The target is a bacterial DUF721 domain-containing protein, or possibly one domain of it: MGRPPKHIGETLRTVIKDLGFEKKLAQVRLVRQWPEIVGENIANISQAERVYEDILYVKVKSATWRTELLFQKRTIMQRIENTIGKNIITDIRFH

The starting binder is a nanobody: QVQLQESGGGLVQAGGSLRLSCAASGSISSSSWRTWYRQAPGKQREWVATMGSTGPTNYASSVEGRFTLSRDNAKNTVYLQMNSLKPEDTAVYYCNLLQGLGHYWGQGTQVTVSS

Computed backbone of the complex, before any changes:
């Protein structure tokens, strides 16, 4: 008779909680380090504001620059994955 | 690969004008951005101005109203018209091209503004 499942369940719950906390910390880092992640060219016409429900909200200087960044969305997502980690956000909304 | 060639630098008196050119050759994406940076001796590189792939421009506050970007798509060349030059504009000016995740740099062109 092994140890009761409670020990394993508590260990699994702790790992899941730690992964959720690490994801939230990565999202905070993404917002605070936006210029370092995307570079000056993009950061000079945009500002990361927050992550909500795994969507990054980015304010953009003008409608024409928003169109430019929409063309770059896949590249920016790739940069975030390469720098911060995979599955940190699901989408970017430029406003 | 991408090659960038800056030209148009030189010595000019304060209040004068210069036009820098950044000609790009090689595999240039239609979604690339062109940026000018400058670096004065003993200082960090400073962003000056950026032109997006469809034409929007953005300028550092220190040069806005004095510097103007333009381009010639047939020549893959971006120009920086610098008017009302000041001694503090003295620097090596570098052209940068951003496409995908990659940055490509020219060798720089010296601009010296004397009082």
């Amino acid at each position: 008779m092994g140890r009761p499942p409670k020990h394993i369940g508590e260990t699994l719950r702790t790992v899941i909680k730690d992964l959720g906390f690490e994801k939230k910390l990565a999202q905070v880092r993404l917002v605070r380090q936006w210029p370092e992640i995307v570079g000056e060219n993009i950061a000079n016409i945009s500002q990361a504001e927050r992550v909500y429900e795994d969507i990054l909200y980015v304010k953009v200087k003008s409608a024409t620059w928003r169109t430019e960044l929409l063309f770059q969305k896949r590249t920016i997502m790739q940069r975030i994955e390469n720098t911060i980690g995979k599955n940190i956000i699901t989408d970017i909304r430029f406003h | 690969q991408v090659q960038l060639q800056e030209s148009g630098g030189g010595l000019v008196q304060a209040g004068g004008s210069l036009r820098l050119s950044c000609a790009a050759s090689g595999s240039i994406s239609s979604s690339s951005w062109r940026t000018w940076y400058r670096q004065a001796p003993g200082k960090q590189r400073e962003w000056v101005a950026t032109m997006g792939s469809t034409g929007p421009t953005n300028y550092a506050s220190s040069v806005e109203g004095r510097f103007t970007l333009s381009r010639d798509n047939a020549k893959n060349t971006v120009y920086l018209q610098m008017n009302s030059l000041k001694p503090e504009d003295t620097a090596v000016y570098y052209c940068n091209l951003l496409q995908g995740l990659g940055h490509y740099w020219g060798q720089g062109t010296q601009v010296t503004v004397s009082s």

The site is mostly helical. At its center, the binder's W33, in CDR1, lies against target N41, I42, I45, W65, E68 and L69 and hydrogen-bonds to E68. From CDR2, S53 and T54 also bond to that glutamate, while P56 and N58 rest on target W65. In CDR3, L101 reaches target T75 and R79. Numbering is sequential along each chain and follows no antibody scheme. All structures and binding effects here are computed, not measured.

Each mutant is compared with the baseline, the best design so far. The first carries P56H and L101Y and is a much poorer predicted binder. The mutations replace the proline against target W65 and E68 and the leucine against target T75 and R79 with aromatic rings. No reliable pose emerges, so neither can be singled out.

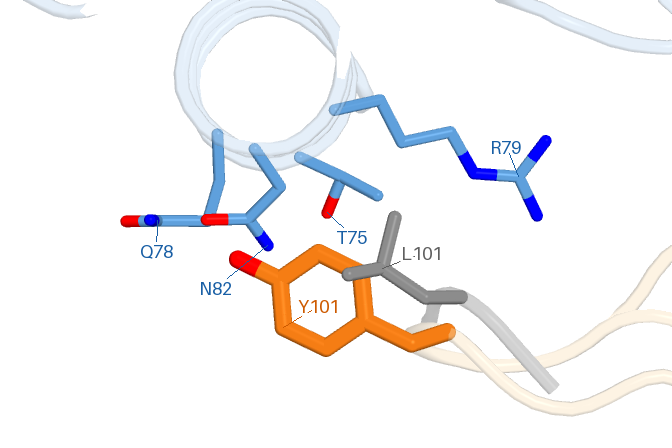
L101Y near target T75 and R79, with the old side chain gray, the new one orange and target residues blue. Dashes in these pictures mark polar contacts in a single prediction; the text goes by what most predictions agree on, which may be fewer bonds.

With N58R and L101V, the modelled interaction gets far weaker. The binder's N58 hydrogen-bonds to target K61 and the backbone of N44. Arginine would put positive charge near that lysine, and valine would shorten the reach toward target R79, but the mutant's placement is too uncertain to confirm either idea.

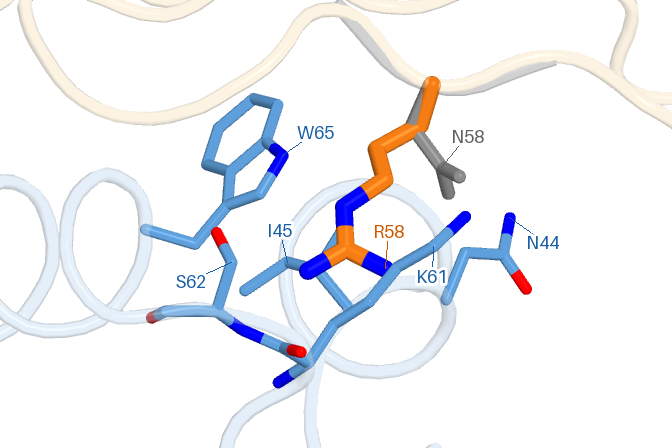
N58R laid onto the baseline pose, near target N44, K61 and W65.

S32A with L98N gives a better predicted binder. Position 32, in CDR1, has no steady target contact before or after. In CDR3, N98 gives up leucine's packing on target N41 and only grazes R79. Elsewhere, binder T50 gains a hydrogen bond to target N41, while L101 leaves target T75. A new polar partner for N41 may help, though the credit cannot be divided. Both mutations enter the baseline.

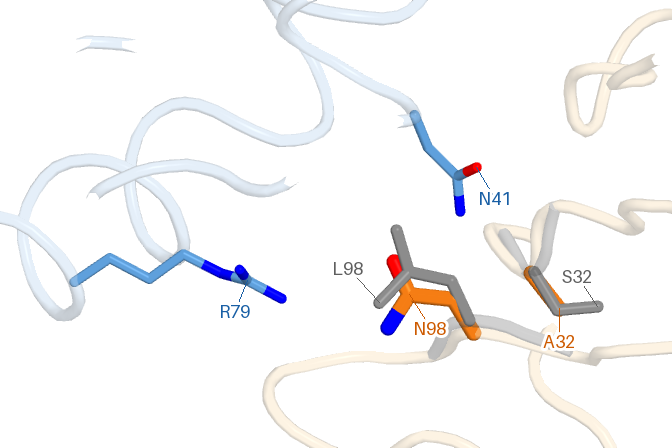
L98N and S32A, with target N41 and R79.

G52Y and S53W greatly reduce predicted binding. These small CDR2 residues sit beside target E68, which S53 holds through both backbone and side chain. Large rings plausibly crowd the spot, and the serine hydroxyl is gone, but there is no dependable structure to inspect.

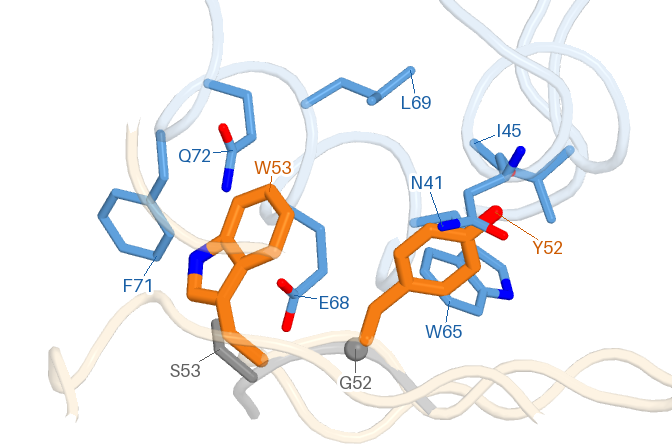
S53W and G52Y laid onto the baseline pose, around target W65 and E68.

The CDR3 mutant with N98Y and H103N is expected to be a weaker binder. Tyrosine adds packing on target I42 and R79 and a hydrogen bond to R79, and N103 brushes target N41 and R79. However, binder L101 loses its packing on R79, so the new contacts may come at a neighbor's expense.

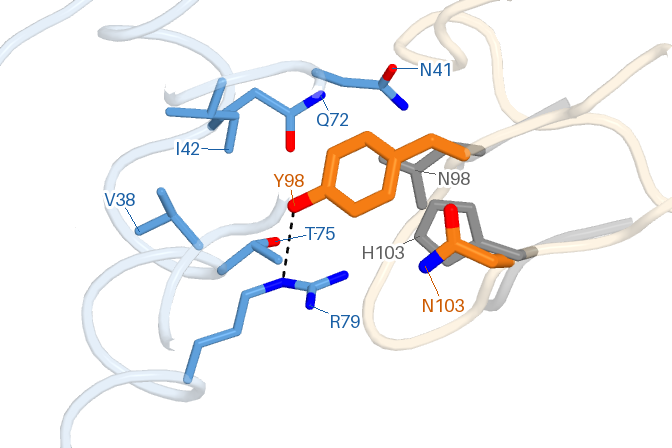
N98Y and H103N near target N41, I42 and R79.

Combining W33F with L101S makes the modelled interaction much weaker. Phenylalanine is smaller than tryptophan and lacks the ring NH that bonds to target E68, while serine offers little of leucine's surface to target R79. Either loss could matter, and the mutant cannot be placed with confidence.

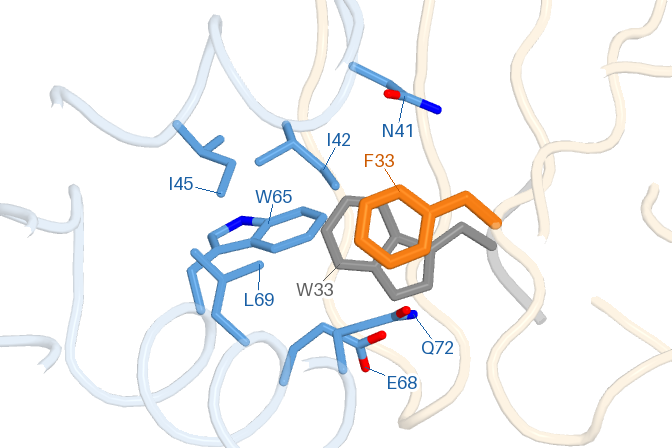
W33F among target N41, I42, W65, E68 and L69.

With L101F and G102K, predicted binding is improved. Where leucine rests only on target R79, phenylalanine also meets V38, I42, T75 and I76, a largely nonpolar patch suited to a broad hydrophobic ring. Its CDR3 neighbor at 102 makes no steady contact as either residue, and binder T35 loses its hydrogen bond to target N41. The ring is the likelier contributor, though this pair does not isolate it. Both mutations are carried forward.

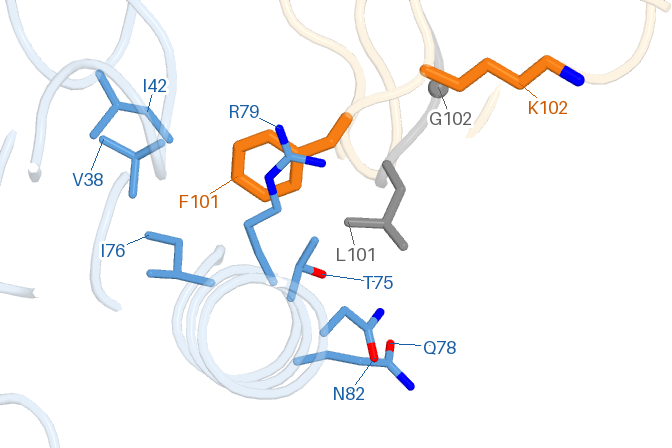
L101F and G102K, with target V38, I42, T75, I76 and R79.

T54S plus F101Y yields a poorer predicted binder. Serine keeps the hydrogen bonds to target E68 but, lacking threonine's methyl group, stops packing on E68 and F71. Tyrosine bonds to the backbone of target V38 yet loses I42 and I76, and binder T50 no longer packs against target N41. The added bond apparently does not repay the lost packing.

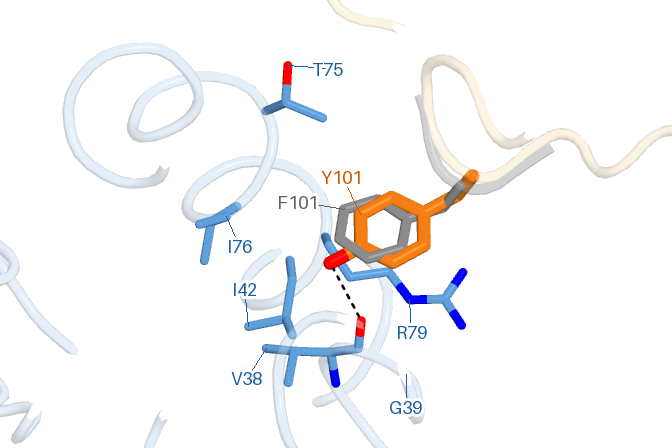
F101Y near target V38, I42, I76 and R79.

When S31T accompanies F101L, the modelled interaction gets weaker. In CDR1, T31 retains the backbone bond to target Q72 but loses serine's contact with F71. Leucine at 101 falls back to target R79 alone, and binder T50 again loses its packing on target N41. This supports the inference that phenylalanine's wider reach matters.

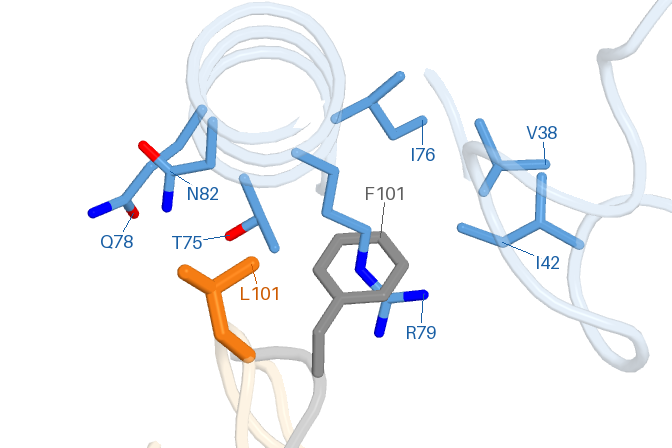
F101L beside target V38, I42, T75, I76 and R79.

Pairing G55F with F101L reduces predicted binding sharply. The binder's G55 only grazes target E68, and the mutant has no trustworthy pose. Since the same leucine accompanied a smaller loss with S31T, the ring at 55 is suspect, perhaps because CDR2 needs glycine's backbone freedom there.

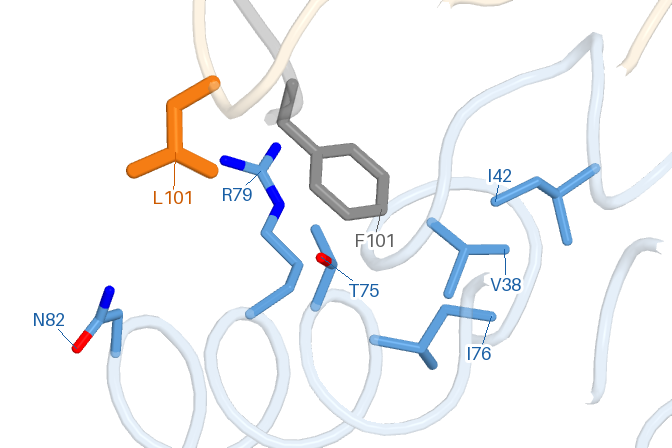
F101L laid onto the baseline pose, near target I42, T75 and R79.

A mutant with P56N and N58T is expected to be a far weaker binder. Both positions keep their target partners: T64, W65 and E68 for 56, and I45, K61 and W65 for 58. The losses appear elsewhere, in the backbone bonds from binder S31 to target Q72 and binder T57 to target W65, suggesting that the loops sit differently.

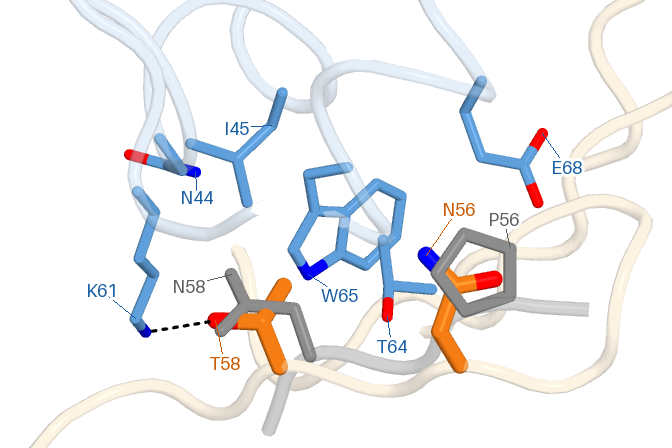
N58T and P56N against target I45, K61, T64, W65 and E68.

S31N together with P56W makes a much poorer predicted binder. N31 preserves serine's contacts with target F71 and Q72. W56 still touches target T64 and W65, but neither it nor binder T54 packs on E68, and binder T57 loses its bond to W65. The bulky indole may displace CDR2.

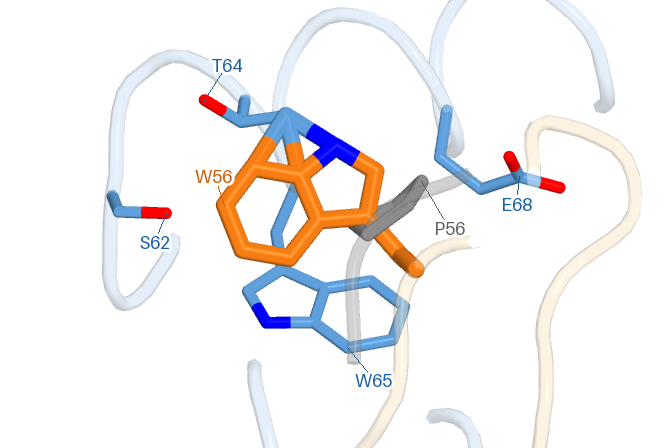
P56W beside target T64, W65 and E68.

Under S31T and F101G, predicted binding is greatly reduced. Glycine has no side chain to cover the nonpolar patch and scarcely reaches target R79, and binder T50 loses packing on target N41. T31 shifts its packing from target F71 to Q72, and binder W33 gains target I45 and Q72, evidently without compensating.

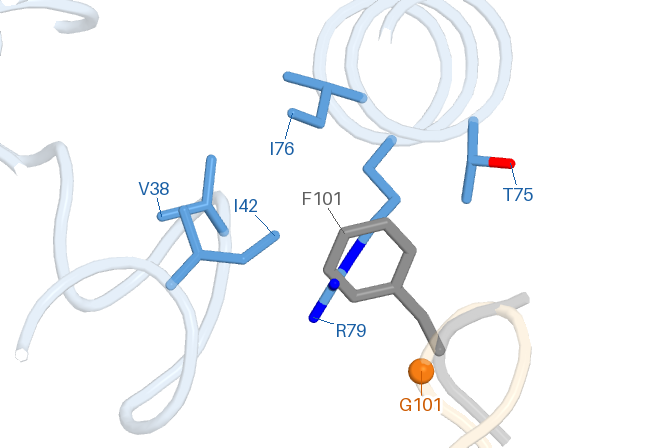
F101G, with target V38, I42, T75, I76 and R79.

N58T and F101E leave the modelled interaction far weaker. Glutamate might seem a natural partner for target R79, but it would also bring charge to target V38, I42 and I76. With no credible pose, that cost remains an inference, and the threonine near target K61 may contribute.

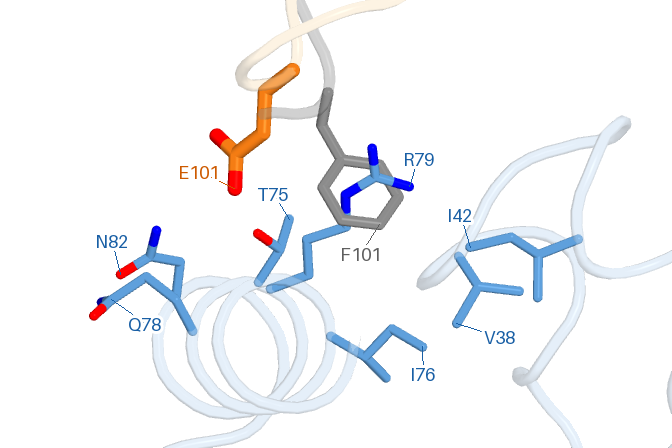
F101E near target V38, I42, I76 and R79.

The T54M and T57D mutant is a far poorer predicted binder. Methionine lies against target T67 and F71 and keeps the backbone bond to E68, but cannot replace threonine's side-chain bond to it. D57 loses the backbone bond to target W65. Each mutation thus removes a polar anchor from CDR2.

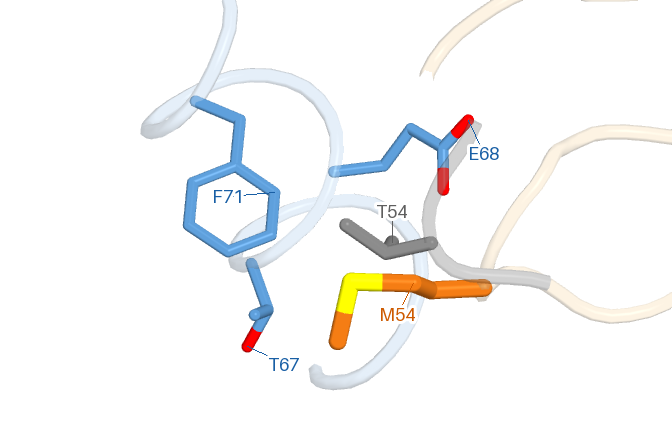
T54M beside target T67, E68 and F71.

With T35L and T57Y, predicted binding is essentially unchanged. Leucine packs on target N41, which T35 only brushes, while binder T50 gives up that packing. Y57 keeps the bond to target W65, which uses the binder's backbone and so can survive a very different side chain. The baseline stays as it is.

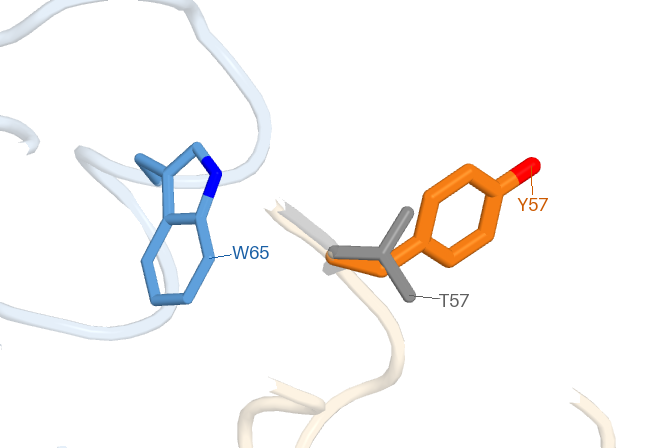
T57Y next to target W65.

S53G with P56N is expected to give a much weaker binder. Glycine retains only the backbone bond to target E68. N56 bonds to the backbone of target T64 but leaves E68, and binder T57 loses its bond to target W65. New contacts from binder T35 to target N41 and binder W47 to target N44 do not appear to offset this.

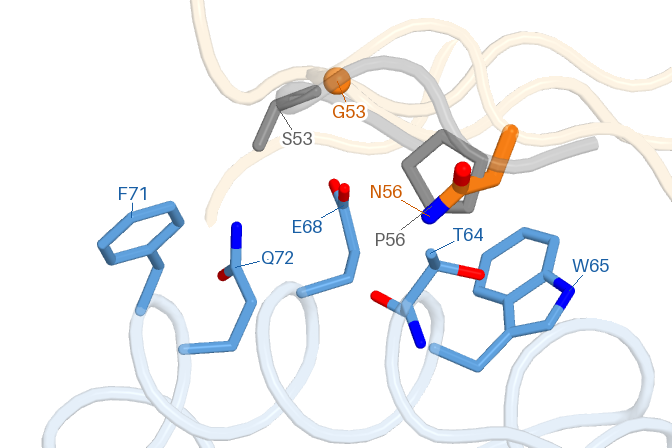
P56N and S53G near target T64, W65 and E68.

After G55N and P56E, the modelled interaction gets much weaker. N55 has no steady contact. E56 gains a hydrogen bond to target W65 and binder W47 meets target N44, but binder positions 33, 54 and 56 all stop packing on target E68, and the T57 backbone bond disappears. Repulsion between the glutamates may add to the cost of losing proline.

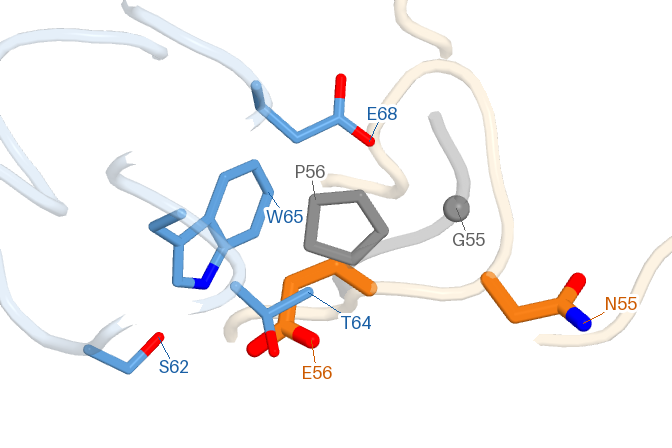
P56E and G55N beside target T64, W65 and E68.

T35I and N58L leave predicted binding about the same. Isoleucine takes over packing on target N41 from binder T50. Leucine loses asparagine's hydrogen bond to target K61 but lies against N44, I45, K61 and W65, possibly an even trade. Neither mutation is kept.

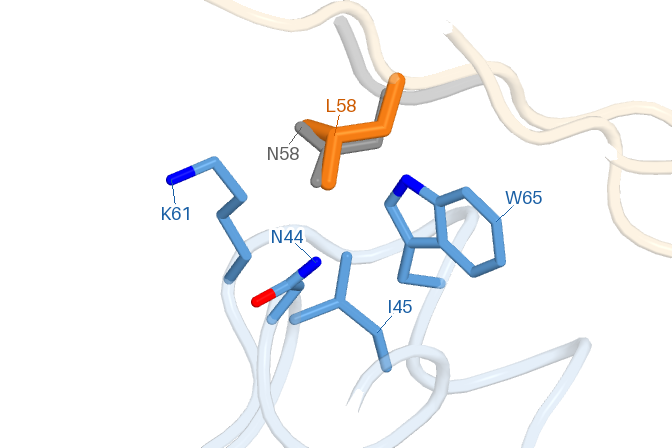
N58L among target N44, I45, K61 and W65.

The best design carries S32A, L98N, L101F and G102K, has a confidently modelled interface, and is a far better predicted binder than the start: QVQLQESGGGLVQAGGSLRLSCAASGSISSSAWRTWYRQAPGKQREWVATMGSTGPTNYASSVEGRFTLSRDNAKNTVYLQMNSLKPEDTAVYYCNLNQGFKHYWGQGTQVTVSS

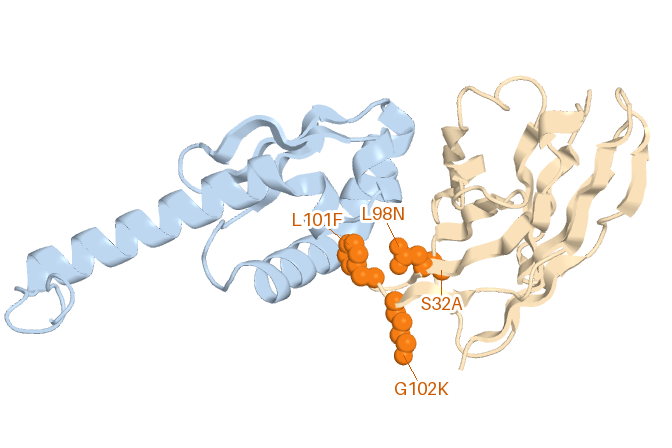
The final complex, with the target pale blue, the binder pale orange and side chains that differ from the start as orange spheres.

The predictions favor a binder that combines aromatic packing with a close polar grip on target E68. The binder's W33 supplies both at the center. At 101, phenylalanine covers target V38, I42, T75, I76 and R79, and mutants that exchange it for something smaller, more polar or charged fare worse. Around target E68, the preferred CDR2 has hydroxyl groups at S53 and T54, glycines at 52 and 55, and proline at 56. That proline may set the loop's shape, since every replacement with a usable pose loses the backbone bond from binder T57 to target W65.

Target N41 takes hydrogen bonds from binder Y37 and T50, and the favored design has a small polar residue nearby at 98. There is some latitude for leucine or isoleucine at 35, tyrosine at 57 and leucine at 58. Because the mutations come in pairs, these preferences are inferences. On the whole, the predictions favor keeping bulk and negative charge away from the CDR2 residues around target E68, and avoiding new hydrogen bonds that cost existing packing.